The target is a nucleotidyltransferase family protein from Alphaproteobacteria.

Target sequence: MTRDEALRILKRHEGELRQRGVARAAVFGSVARDEARPGSDIDVMIEFRPDAVVSVWAYAGLKDLIQGYYAEPVDVVTRNGLNRHIRPAVEREALYAF

Starting antibody Fv, numbered sequentially along each chain (H: heavy, L: light; target residues carry no prefix): VH: QVQLVQSGAEVKKPGSSVKVSCKASGGTLSNSAISWVRQAPGQGLEWMGWIIVYDGKTNYAQKFQGRVIITADESSNTAYMELNSLKSEDTAVYYCAKPKSSDSYYSSDSPFNGLEIWGQGTMVTVSS VL: DIVLTQTPLSLPVSLGDQASISCRSSQSFQSGYSSYYVHWYLQKPGQSPKLLIYKTKFRASGVPDRFSGSGSGTDFTLKISRVEAEDLGVYFCSQSSYSGTITFGAGTKLELK

All structures and binding effects here are model predictions, and experiments might show something different.

## Variant 1: L:Y37F and L:F58I

Together, L:Y37F and L:F58I sharply lower predicted affinity. In the parent sequence, L:Y37 in CDR-L1 hydrogen-bonds to K63, while L:F58 in CDR-L2 lies against Q67, E72 and P73. The variant gives up a hydroxyl and a flat ring and has no reliable placement on the target, so we cannot tell which loss matters.

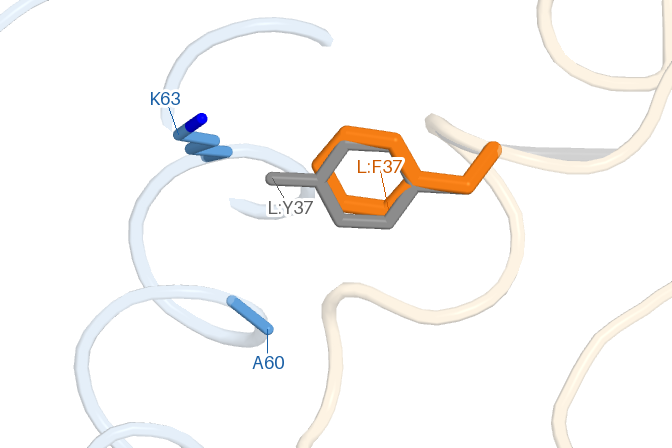
L:Y37F overlaid on the parent pose near A60 and K63, with the old side chain gray, the new one orange and target residues blue. These views use one predicted model apiece and draw its polar contacts as dashes; the text follows the consensus of the predictions, so the two can differ.

## Variant 2: H:S30Q and H:Y105S

For binding, H:S30Q with H:Y105S is predicted to be beneficial. H:Q30 in CDR-H1 only grazes H85, and H:S105 in CDR-H3 abandons the tyrosine's packing on F28, I86 and V90 and its hydrogen bond to E93. However, H:S102 gains a hydrogen bond to D75, and H:D103 trades its bond to S30 for packing on F28 and G29. Perhaps the loop settles better without the ring. Both substitutions enter the parent sequence.

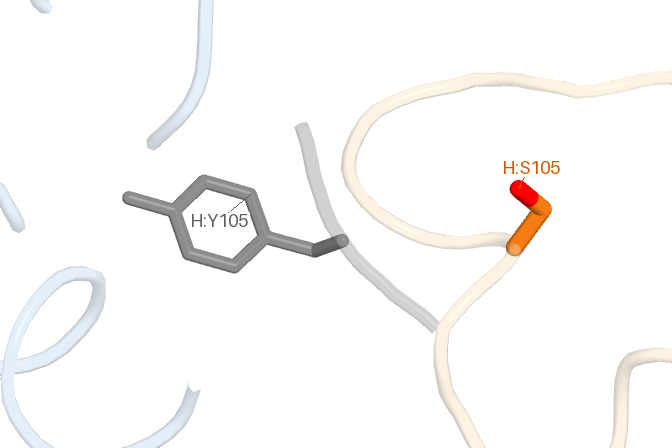
H:Y105S in the variant's pose, with no target residue close enough to draw.

## Variant 3: H:Y54D and H:S108Y

The variant with H:Y54D and H:S108Y is expected to associate less readily than the parent. In CDR-H2, H:D54 replaces ring packing on N83 with a hydrogen bond and forms a salt bridge with R84. H:Y108 keeps the backbone bond to G81 and adds packing there. Those gains may be outweighed by losses elsewhere, including the hydrogen bonds from H:N31 to N83 and H:D109 to Y59.

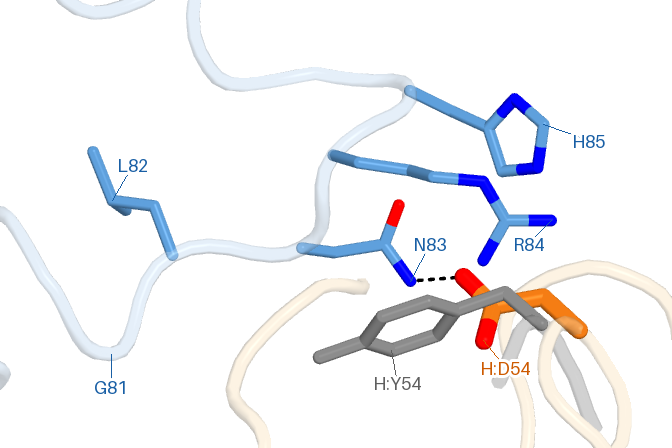
H:Y54D beside the target stretch from G81 to H85.

## Variant 4: L:Y36V and L:Y37V

Combining L:Y36V and L:Y37V cuts modelled affinity steeply. L:Y36 normally packs on K63 and V74 and hydrogen-bonds to the strand backbone at V74 and V76, while L:Y37 bonds to K63. Neither valine holds a steady contact, and the pose shifts. Short, nonpolar side chains probably cannot cover that reach.

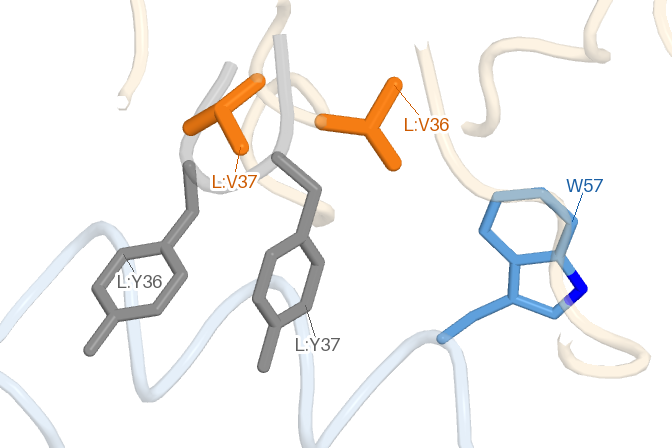
L:Y36V and L:Y37V in the variant's pose, with W57.

## Variant 5: L:Y98P

L:Y98P proves favorable for predicted binding. This CDR-L3 proline covers the same helical patch as the tyrosine: V56, W57 and A60. H:D109 gains packing on Y59 and V77, and L:Y37 on A60, although H:S104 and L:Y36 each lose a packing contact. A compact, rigid ring may let its neighbors sit closer to the helix. The proline is carried forward.

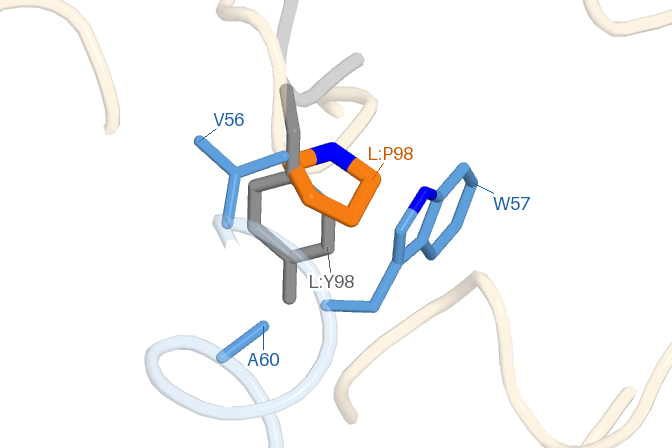
L:Y98P against V56, W57 and A60.

## Variant 6: L:Y36R

With L:Y36R, the binder is predicted to associate far less readily than the parent. Arginine merely brushes D64, losing the tyrosine's packing on K63 and its bonds to the V74 and V76 backbone. CDR-H3 contacts with F28, G29 and D43 go too. This single substitution shows the position's importance: a flexible cation is presumably a poor replacement for a ring lying along a lysine.

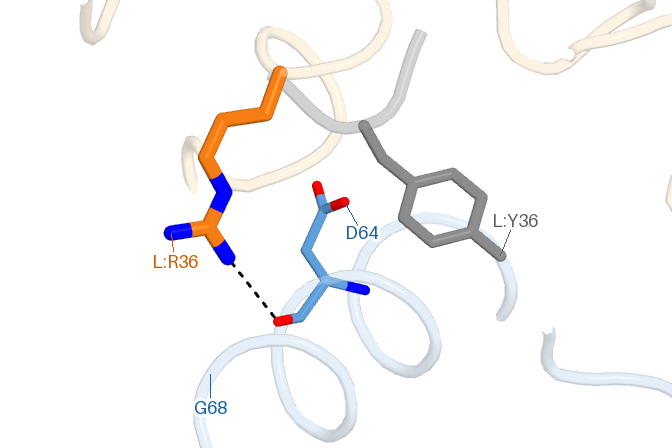
L:Y36R in the variant's pose, near D64 and G68.

## Variant 7: L:P98M

L:P98M lowers computed affinity. Methionine still packs on V56 and A60 but loses W57. Since tyrosine reached W57 and also trailed proline, that contact cannot be the whole explanation; proline's shape or stiffness probably contributes.

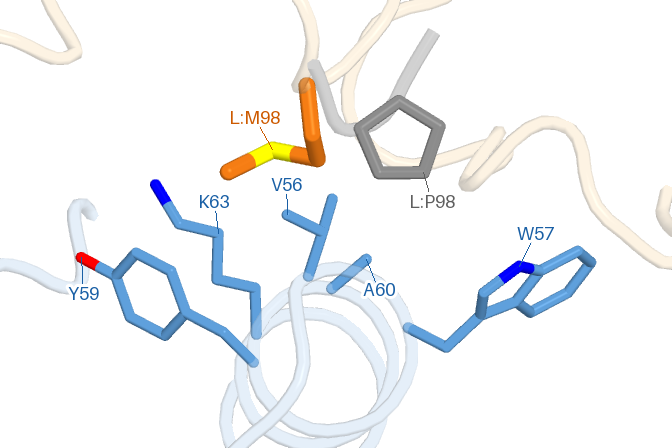
L:P98M beside V56, W57, Y59, A60 and K63.

## Variant 8: H:Y54H and H:S102Y

The pairing of H:Y54H and H:S102Y is predicted to be very harmful to binding. H:H54 keeps the packing on N83 and adds a backbone bond to R84. H:Y102 forfeits the serine's hydrogen bonds to D43 and D75, and the H:K100 salt bridge to D41 and H:Y106 backbone bond to N83 also disappear. I suspect the ring is too bulky for this acidic cluster, though its effect is not isolated.

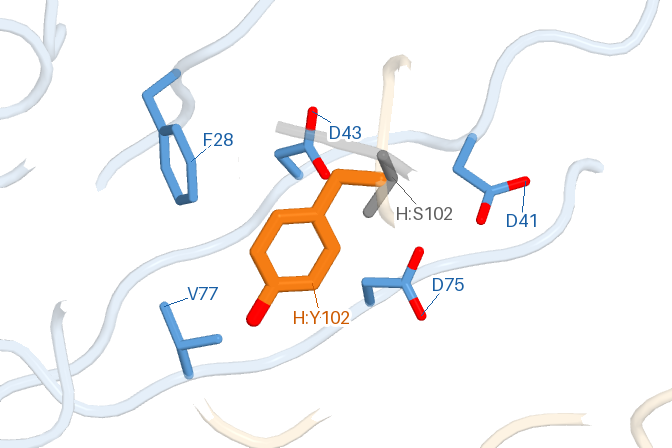
H:S102Y near F28, D41, D43, D75 and V77.

## Variant 9: H:Y54F and L:Y37L

The H:Y54F and L:Y37L variant is expected to associate about as readily as the parent, which stays in place. H:F54 preserves the packing on N83. L:L37 loses its hold on K63 and only skims A60. Neither hydroxyl seems essential, which points toward L:F58I and L:Y36V as the likelier causes in variants 1 and 4.

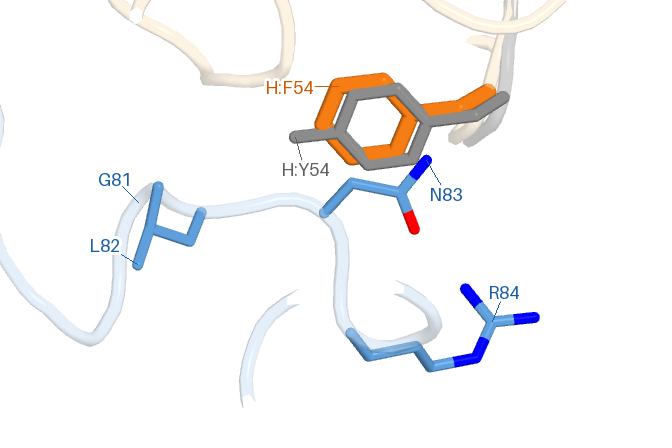
H:Y54F beside G81, L82, N83 and R84.

## Variant 10: H:S104N and H:Y106R

H:S104N plus H:Y106R greatly reduces predicted affinity. H:N104 gives up the serine's packing on F28 and bonds to D43, just grazing S30 and R33. H:R106 gains a salt bridge to E93, but loses the backbone bond to N83 and packing on I86, and sits close to R33. Repulsion between the arginines may help displace CDR-H3, which also loses its links to D41 and D75.

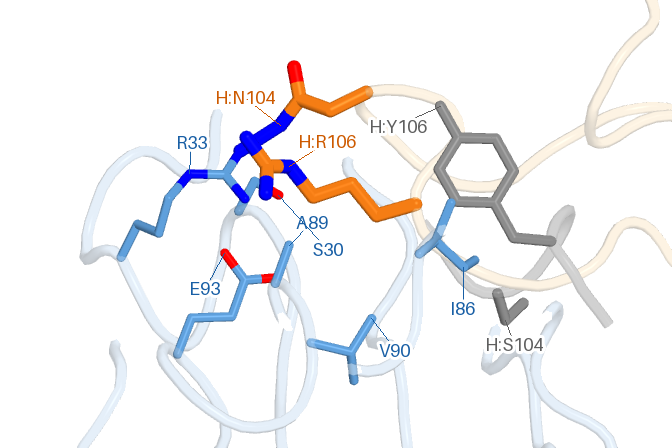
H:S104N and H:Y106R in the variant's pose, with S30, R33, I86, V90 and E93.

## Variant 11: L:S35G and L:F58Y

In the model, L:S35G with L:F58Y is highly detrimental to binding. L:G35 loses the backbone bond to D64, L:Y58 keeps only a glancing contact with Q67, and L:Y36 releases V74. Glycine may loosen CDR-L1, or the added hydroxyl may fit poorly by P73; the pair cannot separate these possibilities.

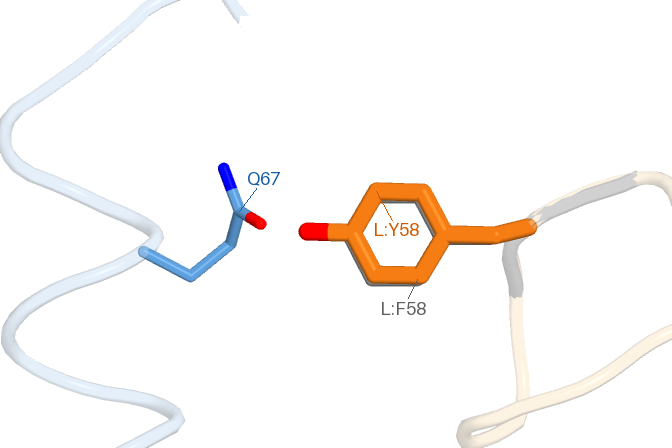
L:F58Y in the variant's pose, beside Q67.

## Variant 12: H:S102Q and L:Y36W

Carrying H:S102Q and L:Y36W, the binder is predicted to associate much less readily than the parent. No dependable pose emerges, so new contacts cannot be read. Glutamine may be too long for serine's place between D43 and D75, and tryptophan lacks the hydroxyl that likely bonds to the V74 and V76 backbone.

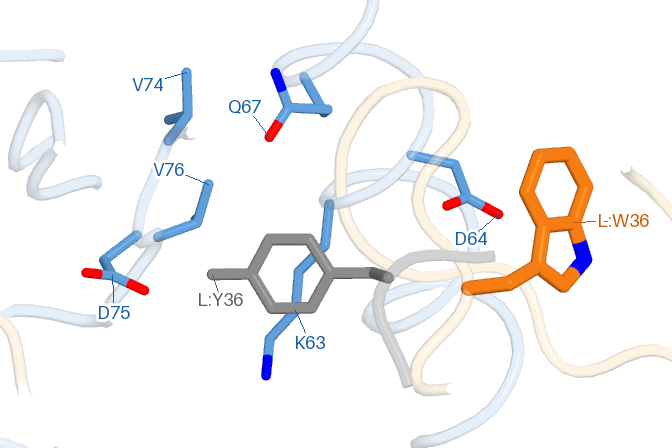
L:Y36W overlaid on the parent pose, among K63, D64, Q67 and V74 to V76.

## Variant 13: H:S102K and L:F58A

H:S102K and L:F58A together cause a large drop in computed affinity, again without a trustworthy pose. Lysine might seem suited to D43 and D75, but it is much longer than serine, while alanine removes the ring covering Q67, E72 and P73. Either could be responsible.

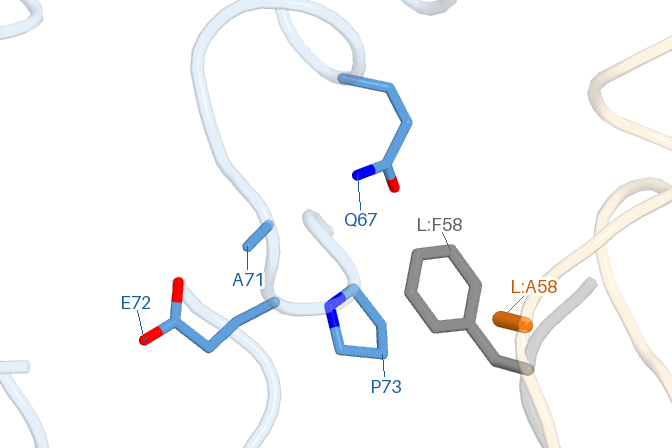
L:F58A with Q67, A71, E72 and P73.

## Variant 14: H:S108K

For predicted binding, H:S108K makes little difference, and the parent is retained. Lysine keeps the backbone-to-backbone bond with G81 and adds some packing there. Serine, tyrosine and lysine all make this bond, which suggests the main chain does the work.

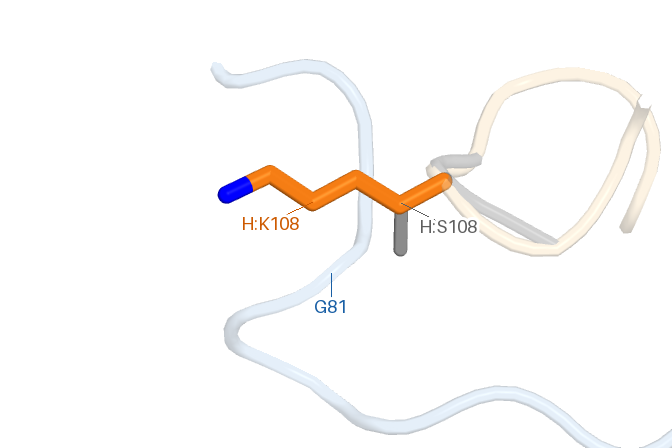
H:S108K beside G81.

## Variant 15: H:S104F and L:Y33N

The variant with H:S104F and L:Y33N is expected to associate more readily than the parent. H:F104 exchanges the bonds to D43 for light contact with F28, R33, I86 and V90, a largely hydrophobic surface that could suit a ring. L:N33 in CDR-L1 brushes D64, where tyrosine had no steady contact. Meanwhile H:D103 loses F28, G29 and S30, so the contacts do not readily explain the gain. Both substitutions are kept.

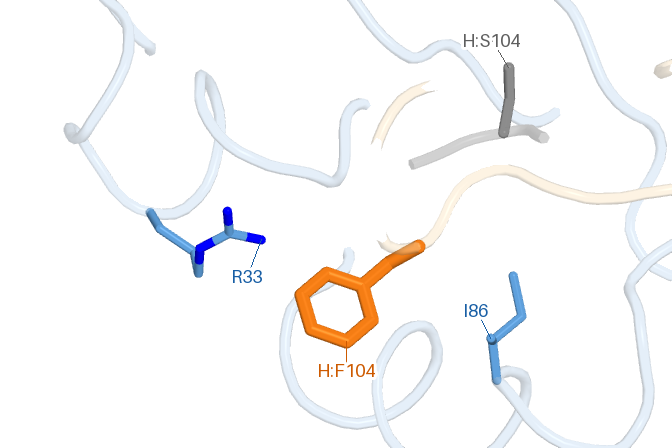
H:S104F in the variant's pose, near R33 and I86.

## What the target wants

The best design combines H:S30Q, H:S104F, H:Y105S, L:Y33N and L:Y98P. Its predicted binding is far better than the starting design's, and its interface is modelled with confidence.

Final sequence: VH: QVQLVQSGAEVKKPGSSVKVSCKASGGTLQNSAISWVRQAPGQGLEWMGWIIVYDGKTNYAQKFQGRVIITADESSNTAYMELNSLKSEDTAVYYCAKPKSSDFSYSSDSPFNGLEIWGQGTMVTVSS VL: DIVLTQTPLSLPVSLGDQASISCRSSQSFQSGNSSYYVHWYLQKPGQSPKLLIYKTKFRASGVPDRFSGSGSGTDFTLKISRVEAEDLGVYFCSQSSPSGTITFGAGTKLELK

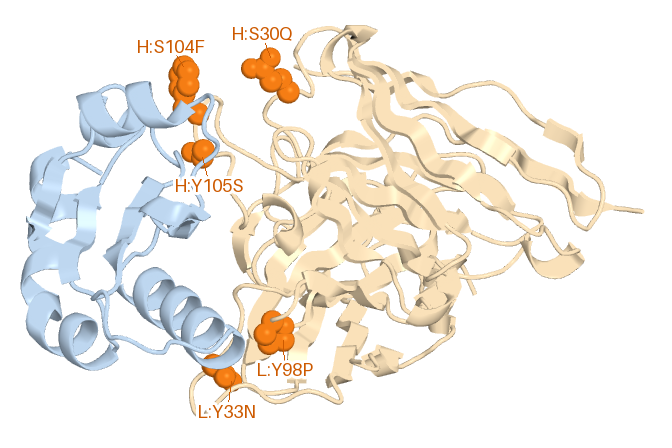
The final complex, with the target pale blue, the binder pale orange and side chains that differ from the start as orange spheres.

On the light chain, the predictions favor tyrosine at L:36, lying along K63 and bonding to the V74 and V76 backbone, and compact proline at L:98 against V56, W57 and A60. They also support keeping L:S35 by D64 and L:F58 over Q67, E72 and P73, though neither was changed alone.

On the heavy chain, they favor a small serine at H:102, an aromatic at H:54 against N83, and CDR-H3 backbone bonds from H:Y106 to N83 and H:108 to G81, again with evidence mostly from paired substitutions. Three salt bridges, never varied, complete the interface: H:K100 to D41, H:D109 to K63 and L:K55 to D75.

H:108 and L:37 appear to have some latitude. The predictions argue against replacing L:Y36 or L:F58, enlarging H:102, or placing a positive charge near R33. A new salt bridge is not enough when established contacts are lost around it.